The binder covers a largely helical surface of an integration host factor-like helix-two turn-helix domain-containing protein from Actinomycetes. Alanines and acidic side chains make up much of this patch, alongside several arginines and a proline-containing loop near the end of the sequence, which may represent a single domain.

Target sequence: MSIPTLSPEQLSAAREAATRARRARADLKARLRNGQISLGQALDEAAADDVLAHVKVVDLLKSLPRVGEKRAGEIMERLDIAPNRRLRGLGRHQAAGLRAEFPPTDK

Starting antibody Fv, heavy and light chains: VH: EVQLVESGAEVKKPGSSVKVSCKASGGTSSNYNISWVRQAPGQGLEWMGRINLISRNTRYAQKFQGRVTITADESTSTAYMELSSLRSEDTAVYYCARLSFRPRAAGLDYWGQGTTVTVSS VL: QSALTQPASVSGSLGQSVTISCTGTSSDVIKDNYVSWYQQHPGKAPNLMIYDTNRASGVSNRFSGSKSGNTASLTISGLQAEDEADYYCSSNINFKITVFGGGTKLTVL

This is the structural model for those sequences.
């Protein structure tokens, strides 16, 4: 069958929600990139917020200083994390492994 | 530093609604998780719910599901808590507080001054 | 209601130590969740004292938090008159919801 039809109000609400989601996810990644939060803190925030939990693991790792596609892939392979895994799909062991790879720095 | 300022005291009749505001200011980020916590006279703290000001993700305590609505205005960094079908038992001080994350912890690190809501016939 | 149990009151003499317990009604309320402690003086908003086992900024080293199994504990050493207040524990269960204990009134003798 064809694509479902949304009312103008439903389309506007969906666009606004998508914009907020993109900003929230971008903010999380930016705070990680700038050293404002640790990887462990980013994982905790994502556990608390379903919008943030949609971020891909690889994209979060690549937000860390000196972590590119290659290094992120190697870490994920070692921890048995599928390439397209999102944060909401991390198991407890996988999350613990990521925390151990990037422990918080004392300030 | 972060500061949370709540709206003024309210006197309400049973069956009505109240909407309390909480404006966040200070700090270097507008990404706040604001919780609402109430305290009836002589009673303990009771968590009502939480909202993220950017994502708008919300959580509600089961006790208040259906009566509480928590919203936000991102442009003014303000959270709102609306409690409907007020009863005398809803007489309390209503606090907003920021849920803050640390490397291995989380807690409500900044609190508003509290808004007294009195429900009387 | 609350899944956290605290004693209704505790007391201690000036200069002594006191410990306030916070016990979950099930093992997963405390274990693997962040627990925090709040001090509240009459007429004032609560203040964060401990998040998990770490002191909040500016909190005296007389306050310490610990967690073991299904119980979190707040210990206050060298009791001073200003420590007389209500103390609440809280747990962020699976980062989804927050619960508070019923509170403990600390009396300094």

Numbering runs sequentially along each chain, without an antibody scheme. All structures are computed, and every binding outcome is a prediction drawn from them rather than a measurement.

At the start, heavy-chain CDR-H2 meets target Arg20, Arg23, Ala24 and the stretch from Ala48 to Val51. CDR-H3 lies against the target helix from Gln41 to Ala48 and reaches target Pro104, while the light chain meets target Asp44, Ala47 and Ala48. Each step makes one change to the parent, the best design up to that point, and is compared with it.

## Step 1: heavy-chain R102Y

Carrying R102Y in CDR-H3, the modelled complex appears more stable than the parent. The arginine only grazes target Gln41 and Asp44, and the tyrosine only grazes Gln41. Packing against Gln41 passes from heavy-chain Phe101 to heavy-chain Pro103, so the gain may come from how the loop settles. The change is carried forward.

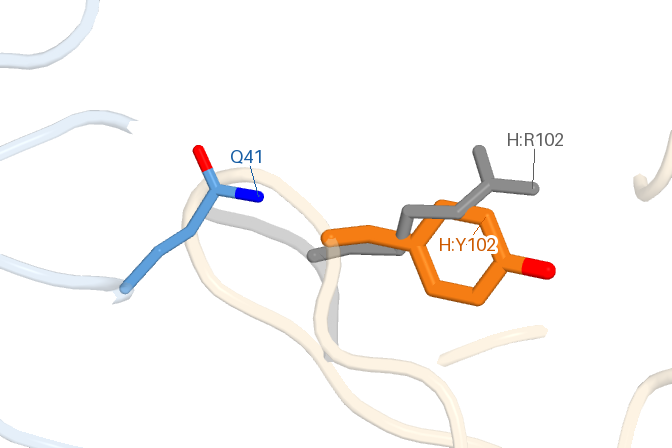
Heavy-chain R102Y beside target Gln41, with the old side chain gray, the new one orange and the target blue. Here and below, any dashes link polar atoms that lie close in one sampled model; only those that persist from model to model count as bonds in the text.

## Step 2: heavy-chain P103A

The model predicts that P103A in CDR-H3 weakens the interface. Proline rests on target Gln41 and Pro104, whereas alanine keeps only Pro104, and heavy-chain Arg104 slips off that same target proline. The ring probably supplies both a surface for Gln41 and a restraint on the loop backbone. Proline stays.

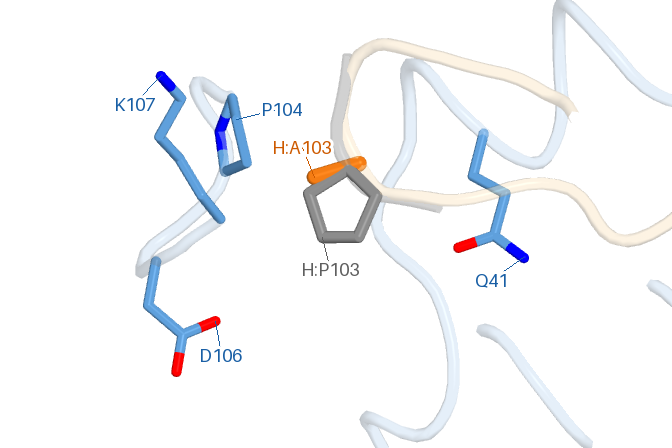
Heavy-chain P103A with target Gln41, Pro104, Asp106 and Lys107.

## Step 3: heavy-chain P103Y

P103Y appears strongly detrimental to predicted binding. Tyrosine keeps target Pro104 but trades Gln41 for Gly40. Heavy-chain Arg104 leaves target Pro104 and approaches the like-charged target Arg99, and light-chain Lys96 loses its hydrogen bond to the target Ala47 backbone. The bulky ring seems to disturb the fit well beyond its own loop, and it is discarded.

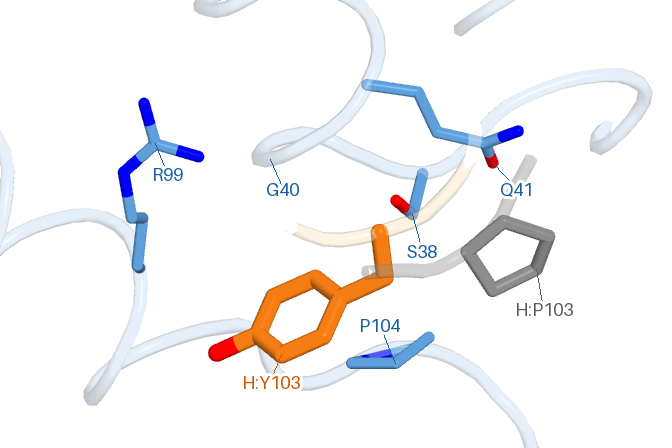
Heavy-chain P103Y among target Ser38, Gly40, Gln41, Arg99 and Pro104.

## Step 4: heavy-chain R50Y

With R50Y in CDR-H2, the computed complex appears far less stable than the parent. Arginine donates a hydrogen bond to the backbone of target Ala48, and its charge should suit the surrounding acidic surface. The variant cannot be placed reliably, so the loss of that reach and charge is only a plausible cause. Arginine is retained.

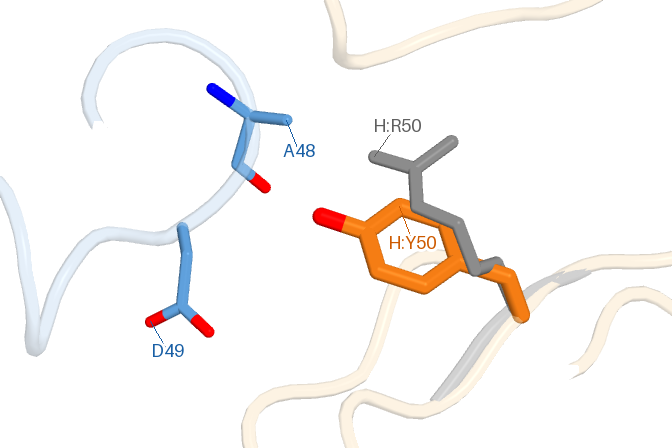
Heavy-chain R50Y laid onto the parent's pose, near target Ala48 and Asp49.

## Step 5: heavy-chain R56G

According to the model, R56G in CDR-H2 leaves the interface about as strong as before. The binder's arginine lies against target Arg20, bringing positive charges together, while glycine hardly reaches it. Lost packing and relieved repulsion may cancel. The parent stands.

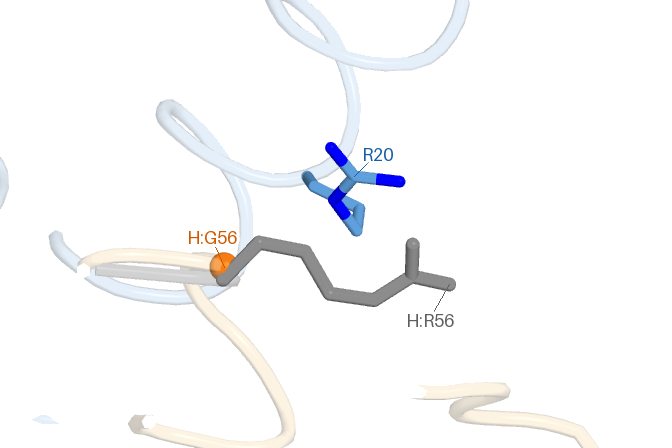
Heavy-chain R56G next to target Arg20.

## Step 6: heavy-chain I54L

I54L in CDR-H2 appears highly beneficial to predicted binding. In the parent, isoleucine sits on target Ala24, and leucine covers both Ala24 and Asp27. The two side chains are equal in size, but leucine branches farther from the backbone, which probably lets it lie across adjacent turns of the helix. This variant becomes the parent.

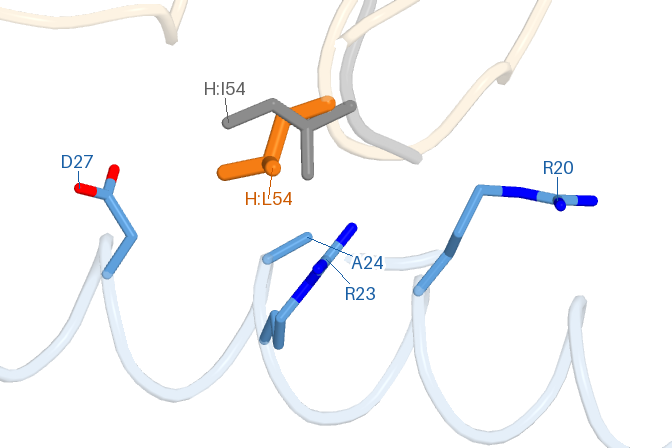
Heavy-chain I54L facing target Arg20, Arg23, Ala24 and Asp27.

## Step 7: heavy-chain L54W

Carrying L54W, the modelled complex appears much less stable than the parent. Leucine fits against target Ala24 and Asp27, but no dependable arrangement emerges with tryptophan. The indole may be too large to sit so close to the helix. Leucine remains.

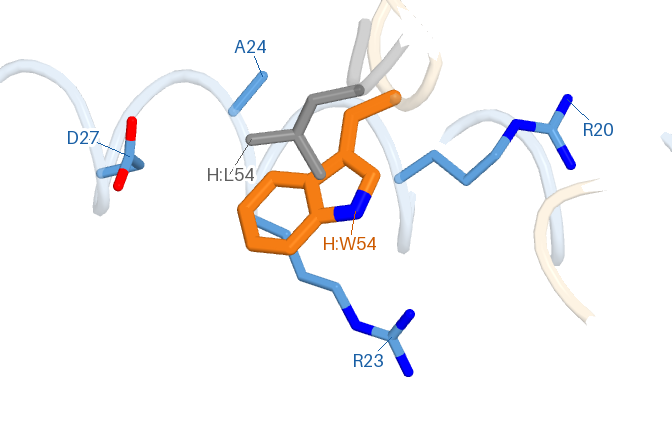
Heavy-chain L54W with target Arg20, Arg23, Ala24 and Asp27.

## Step 8: heavy-chain S29N

The model indicates that S29N in CDR-H1 leaves the interface intact. Neither serine nor asparagine makes a lasting contact with the target, so exchanging these small polar residues presumably offers little to gain or lose. The change is not adopted.

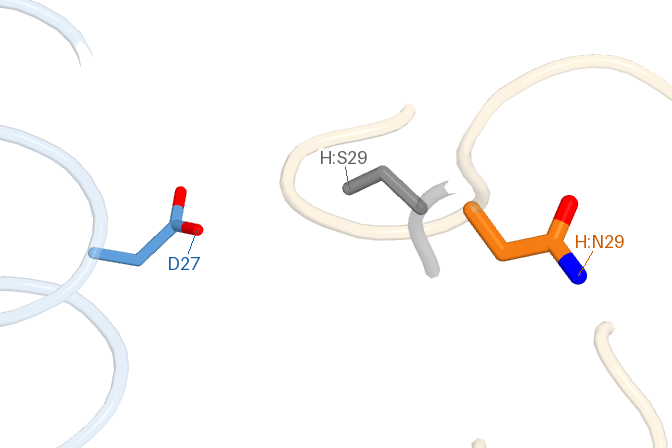
Heavy-chain S29N shown with target Asp27.

## Step 9: heavy-chain Y102L

Y102L in CDR-H3 appears inconsequential for predicted binding. Leucine, like tyrosine, merely brushes target Gln41. An aromatic ring thus seems unnecessary, and the gain in step 1 may owe more to removing arginine than to adding tyrosine. The parent keeps tyrosine.

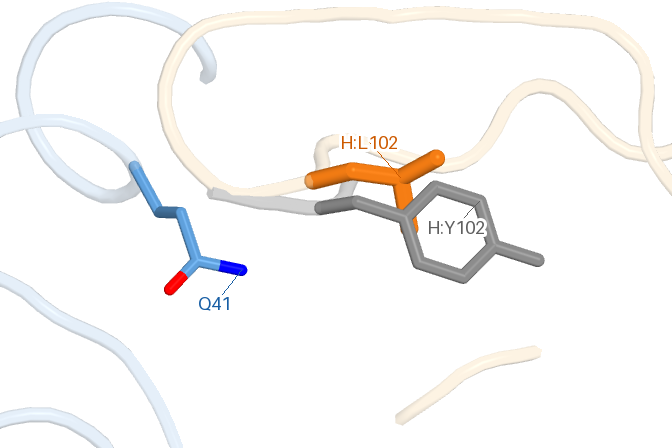
Heavy-chain Y102L beside target Gln41.

## Step 10: heavy-chain R104G

With R104G in CDR-H3, the computed complex appears about as stable as the parent. Arginine leans on target Pro104, and glycine has no persistent partner. That contact seems dispensable, which makes its loss an unlikely explanation for steps 2 and 3. The parent is unchanged.

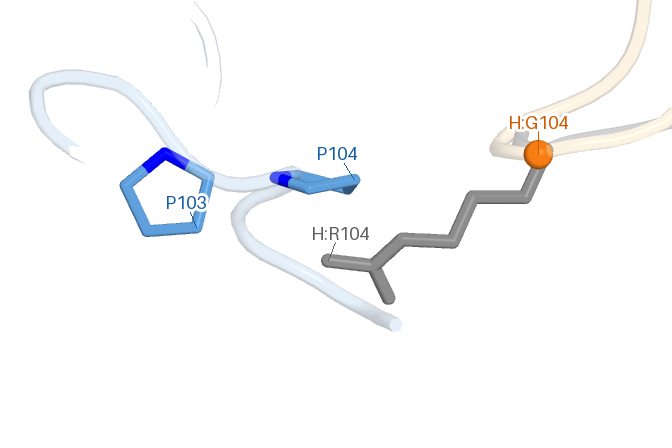
Heavy-chain R104G near the target's Pro103 and Pro104.

## Step 11: heavy-chain P103L

The model has P103L in CDR-H3 weakening the interface. Leucine holds target Pro104 and reaches Lys107, but gives up proline's contact with Gln41. Touching the end of the target chain apparently does not make up for leaving the helix. The change is dropped.

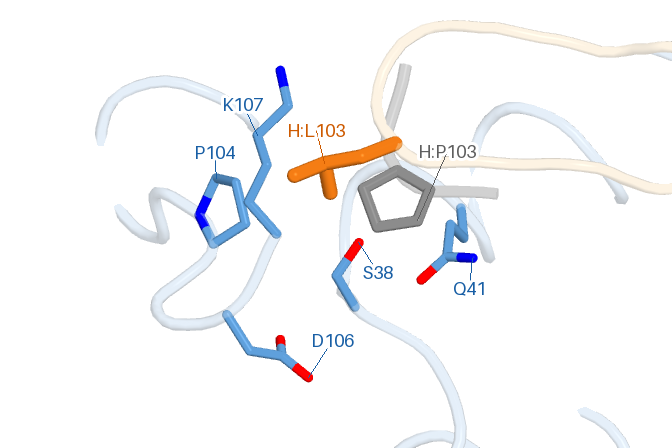
Heavy-chain P103L among target Ser38, Gln41, Pro104, Asp106 and Lys107.

## Step 12: heavy-chain S55Y

S55Y in CDR-H2 appears severely detrimental to computed binding. Serine hydrogen-bonds to target Asp49 while nestling against Val51. The variant's position on the target is uncertain, but tyrosine carries its hydroxyl much farther out and probably cannot make the same bond in the same space. Serine is kept.

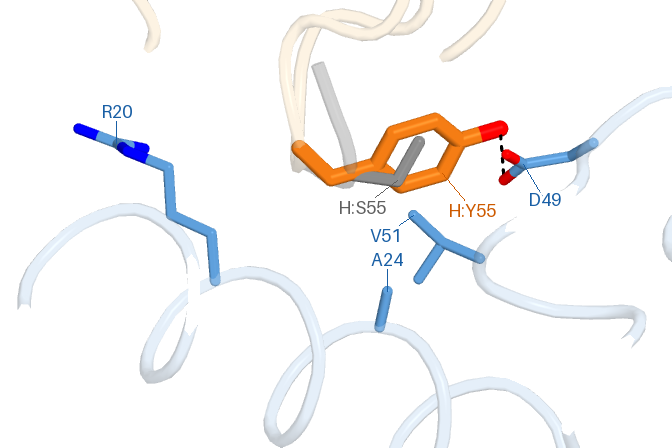
Heavy-chain S55Y with target Arg20, Ala24, Asp49 and Val51.

## Step 13: heavy-chain P103H

Carrying P103H in CDR-H3, the predicted complex appears less stable than the parent. Histidine preserves the contact with target Pro104 but loses Gln41, as alanine, tyrosine and leucine do. Its polar ring gains no new partner, which may leave that loss uncompensated. Proline stays.

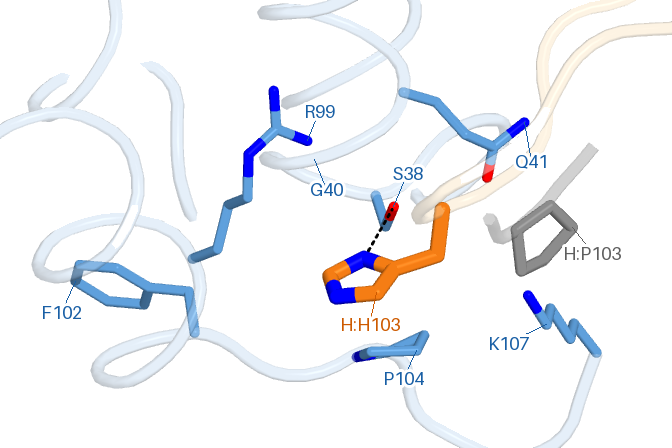
Heavy-chain P103H with target residues including Gly40, Gln41, Arg99 and Pro104.

## Step 14: light-chain K96L

The model predicts that K96L in CDR-L3 greatly weakens the interface. Lysine donates a hydrogen bond to the backbone of target Ala47, whereas leucine has no side-chain donor and only skims that residue. Removing a positive charge near an acidic patch may add to the cost. Lysine is retained.

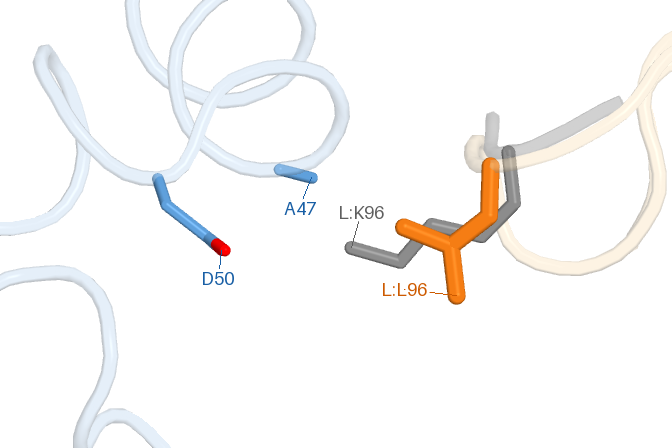
Light-chain K96L near target Ala47 and Asp50.

## Step 15: heavy-chain F101E

F101E in CDR-H3 appears very detrimental to predicted binding. Phenylalanine spreads over target Asp44, Glu45 and Ala48, and a backbone hydrogen bond links it to Gln41. The variant yields no trustworthy geometry, but glutamate would be expected to sacrifice that broad contact and bring negative charge toward the target's carboxylates. The change is rejected.

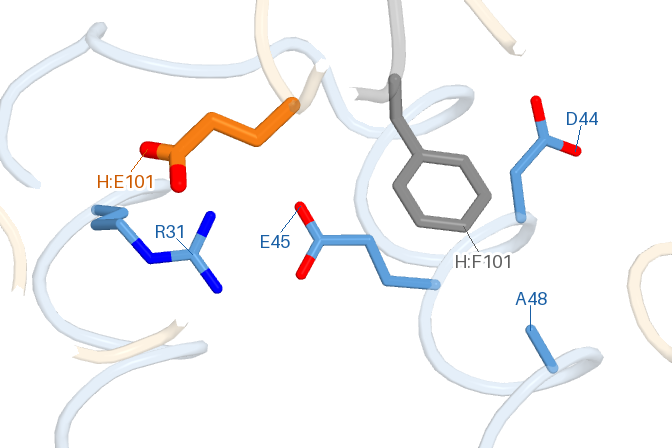
Heavy-chain F101E laid onto the parent's pose, with target Arg31, Asp44, Glu45 and Ala48.

## Step 16: heavy-chain N33F

With N33F in CDR-H1, the modelled complex appears more stable than the parent. Asparagine has no consistent target contact, while phenylalanine lies against target Glu45, Ala48 and Asp49. Heavy-chain Asn57 also gains packing against target Asp50. The ring probably fills unused space over the alanine methyl and the carbon stems of the acidic side chains. The change is carried forward.

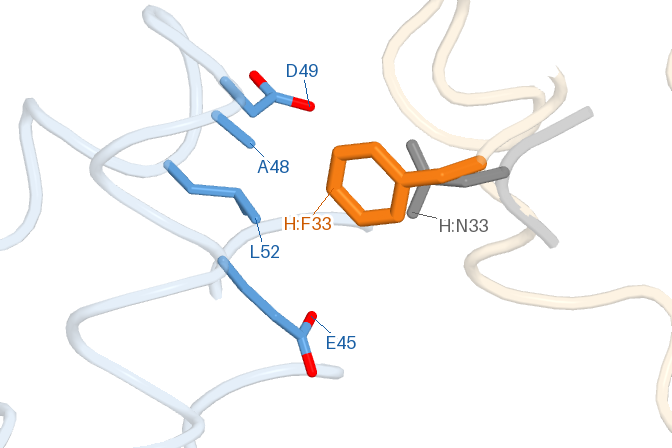
Heavy-chain N33F with target Glu45, Ala48, Asp49 and Leu52.

## Step 17: heavy-chain F101K

In the model, F101K in CDR-H3 sharply weakens the interface. Phenylalanine's packing against target Asp44, Glu45 and Ala48 and its backbone hydrogen bond give way to a glancing contact with Gln41. Heavy-chain Pro103 also leaves target Gln41, and heavy-chain Asn57 releases target Asp50. Since either charge fares badly here, the ring's shape and nonpolar surface seem to matter more than matching the target's charge. Phenylalanine remains.

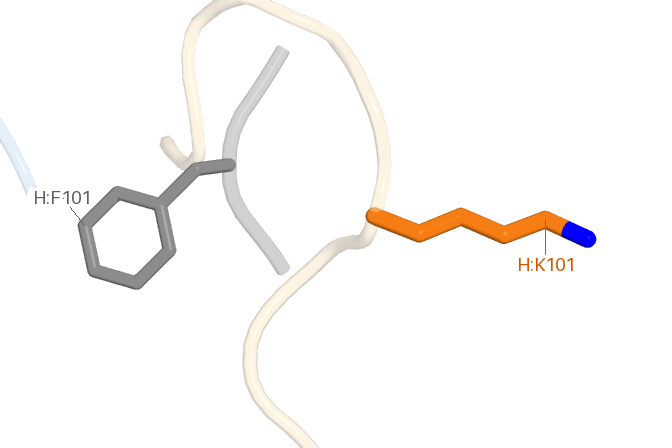
Heavy-chain F101K with the parent laid onto the new pose and no target residue close enough to draw.

## Step 18: heavy-chain P103D

P103D in CDR-H3 appears inconsequential for predicted binding. Aspartate abandons proline's partners, target Gln41 and Pro104, for packing against Gly40, a salt bridge with Arg99 and a backbone hydrogen bond to Asp44, whose like charge is now close. Heavy-chain Arg104 moves from target Pro104 onto the positively charged Arg99 and forms its own backbone hydrogen bond to target Asp44. Heavy-chain Asn57 loses its hold on target Asp50. The new polar bonds plausibly offset the losses and repulsions, and the parent stands.

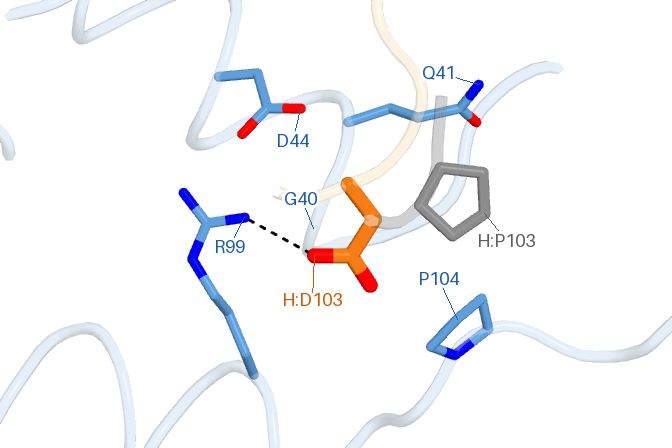
Heavy-chain P103D with the parent laid onto the new pose, among target Gly40, Gln41, Asp44, Arg99 and Pro104.

## The resulting design

The best design overall carries heavy-chain R102Y, I54L and N33F with the original light chain. It is predicted to bind far better than the starting Fv, and its interface is modelled with confidence.

Final sequence: VH: EVQLVESGAEVKKPGSSVKVSCKASGGTSSNYFISWVRQAPGQGLEWMGRINLLSRNTRYAQKFQGRVTITADESTSTAYMELSSLRSEDTAVYYCARLSFYPRAAGLDYWGQGTTVTVSS VL: QSALTQPASVSGSLGQSVTISCTGTSSDVIKDNYVSWYQQHPGKAPNLMIYDTNRASGVSNRFSGSKSGNTASLTISGLQAEDEADYYCSSNINFKITVFGGGTKLTVL

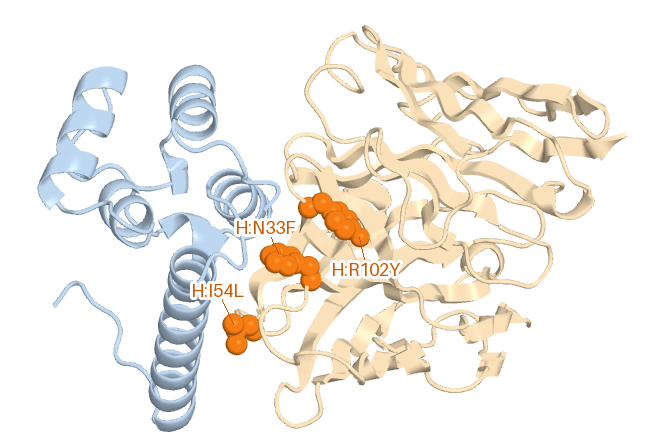
The whole final complex, with the target pale blue, the binder pale orange and side chains that differ from the start as orange spheres.

The predictions favor well-fitted nonpolar side chains on this target's helices, despite their many charges. Heavy-chain Phe33 and Phe101 cover target Ala48 and its acidic neighbors, joined by light-chain Tyr34 and Phe95, which are untested. Over target Ala24 and Asp27, leucine at heavy-chain 54 is much preferred to isoleucine or tryptophan.

Around this core, the predictions favor hydrogen-bond donors of suitable length: a small serine at heavy-chain 55 for target Asp49, and a long arginine at heavy-chain 50 for the target Ala48 backbone. Lysine is strongly preferred to leucine at light-chain 96, although its bond to target Ala47 is not among the final contacts. Heavy-chain Asn31, Asn52 and Asn57 add hydrogen bonds, and heavy-chain Arg59 and Glu74 form salt bridges with target Asp50 and Arg23, respectively, but no step tests their worth.

In CDR-H3, the predictions favor proline at heavy-chain 103, matched only by an aspartate that finds different partners. Heavy-chain 102 accepts tyrosine or leucine, and heavy-chain 29, 56 and 104 tolerate the changes tried. The choices to avoid in the heavy chain are a charged residue at 101, a large aromatic at 50, 54 or 55, and a replacement at 103 that leaves target Gln41 without gaining polar bonds in return.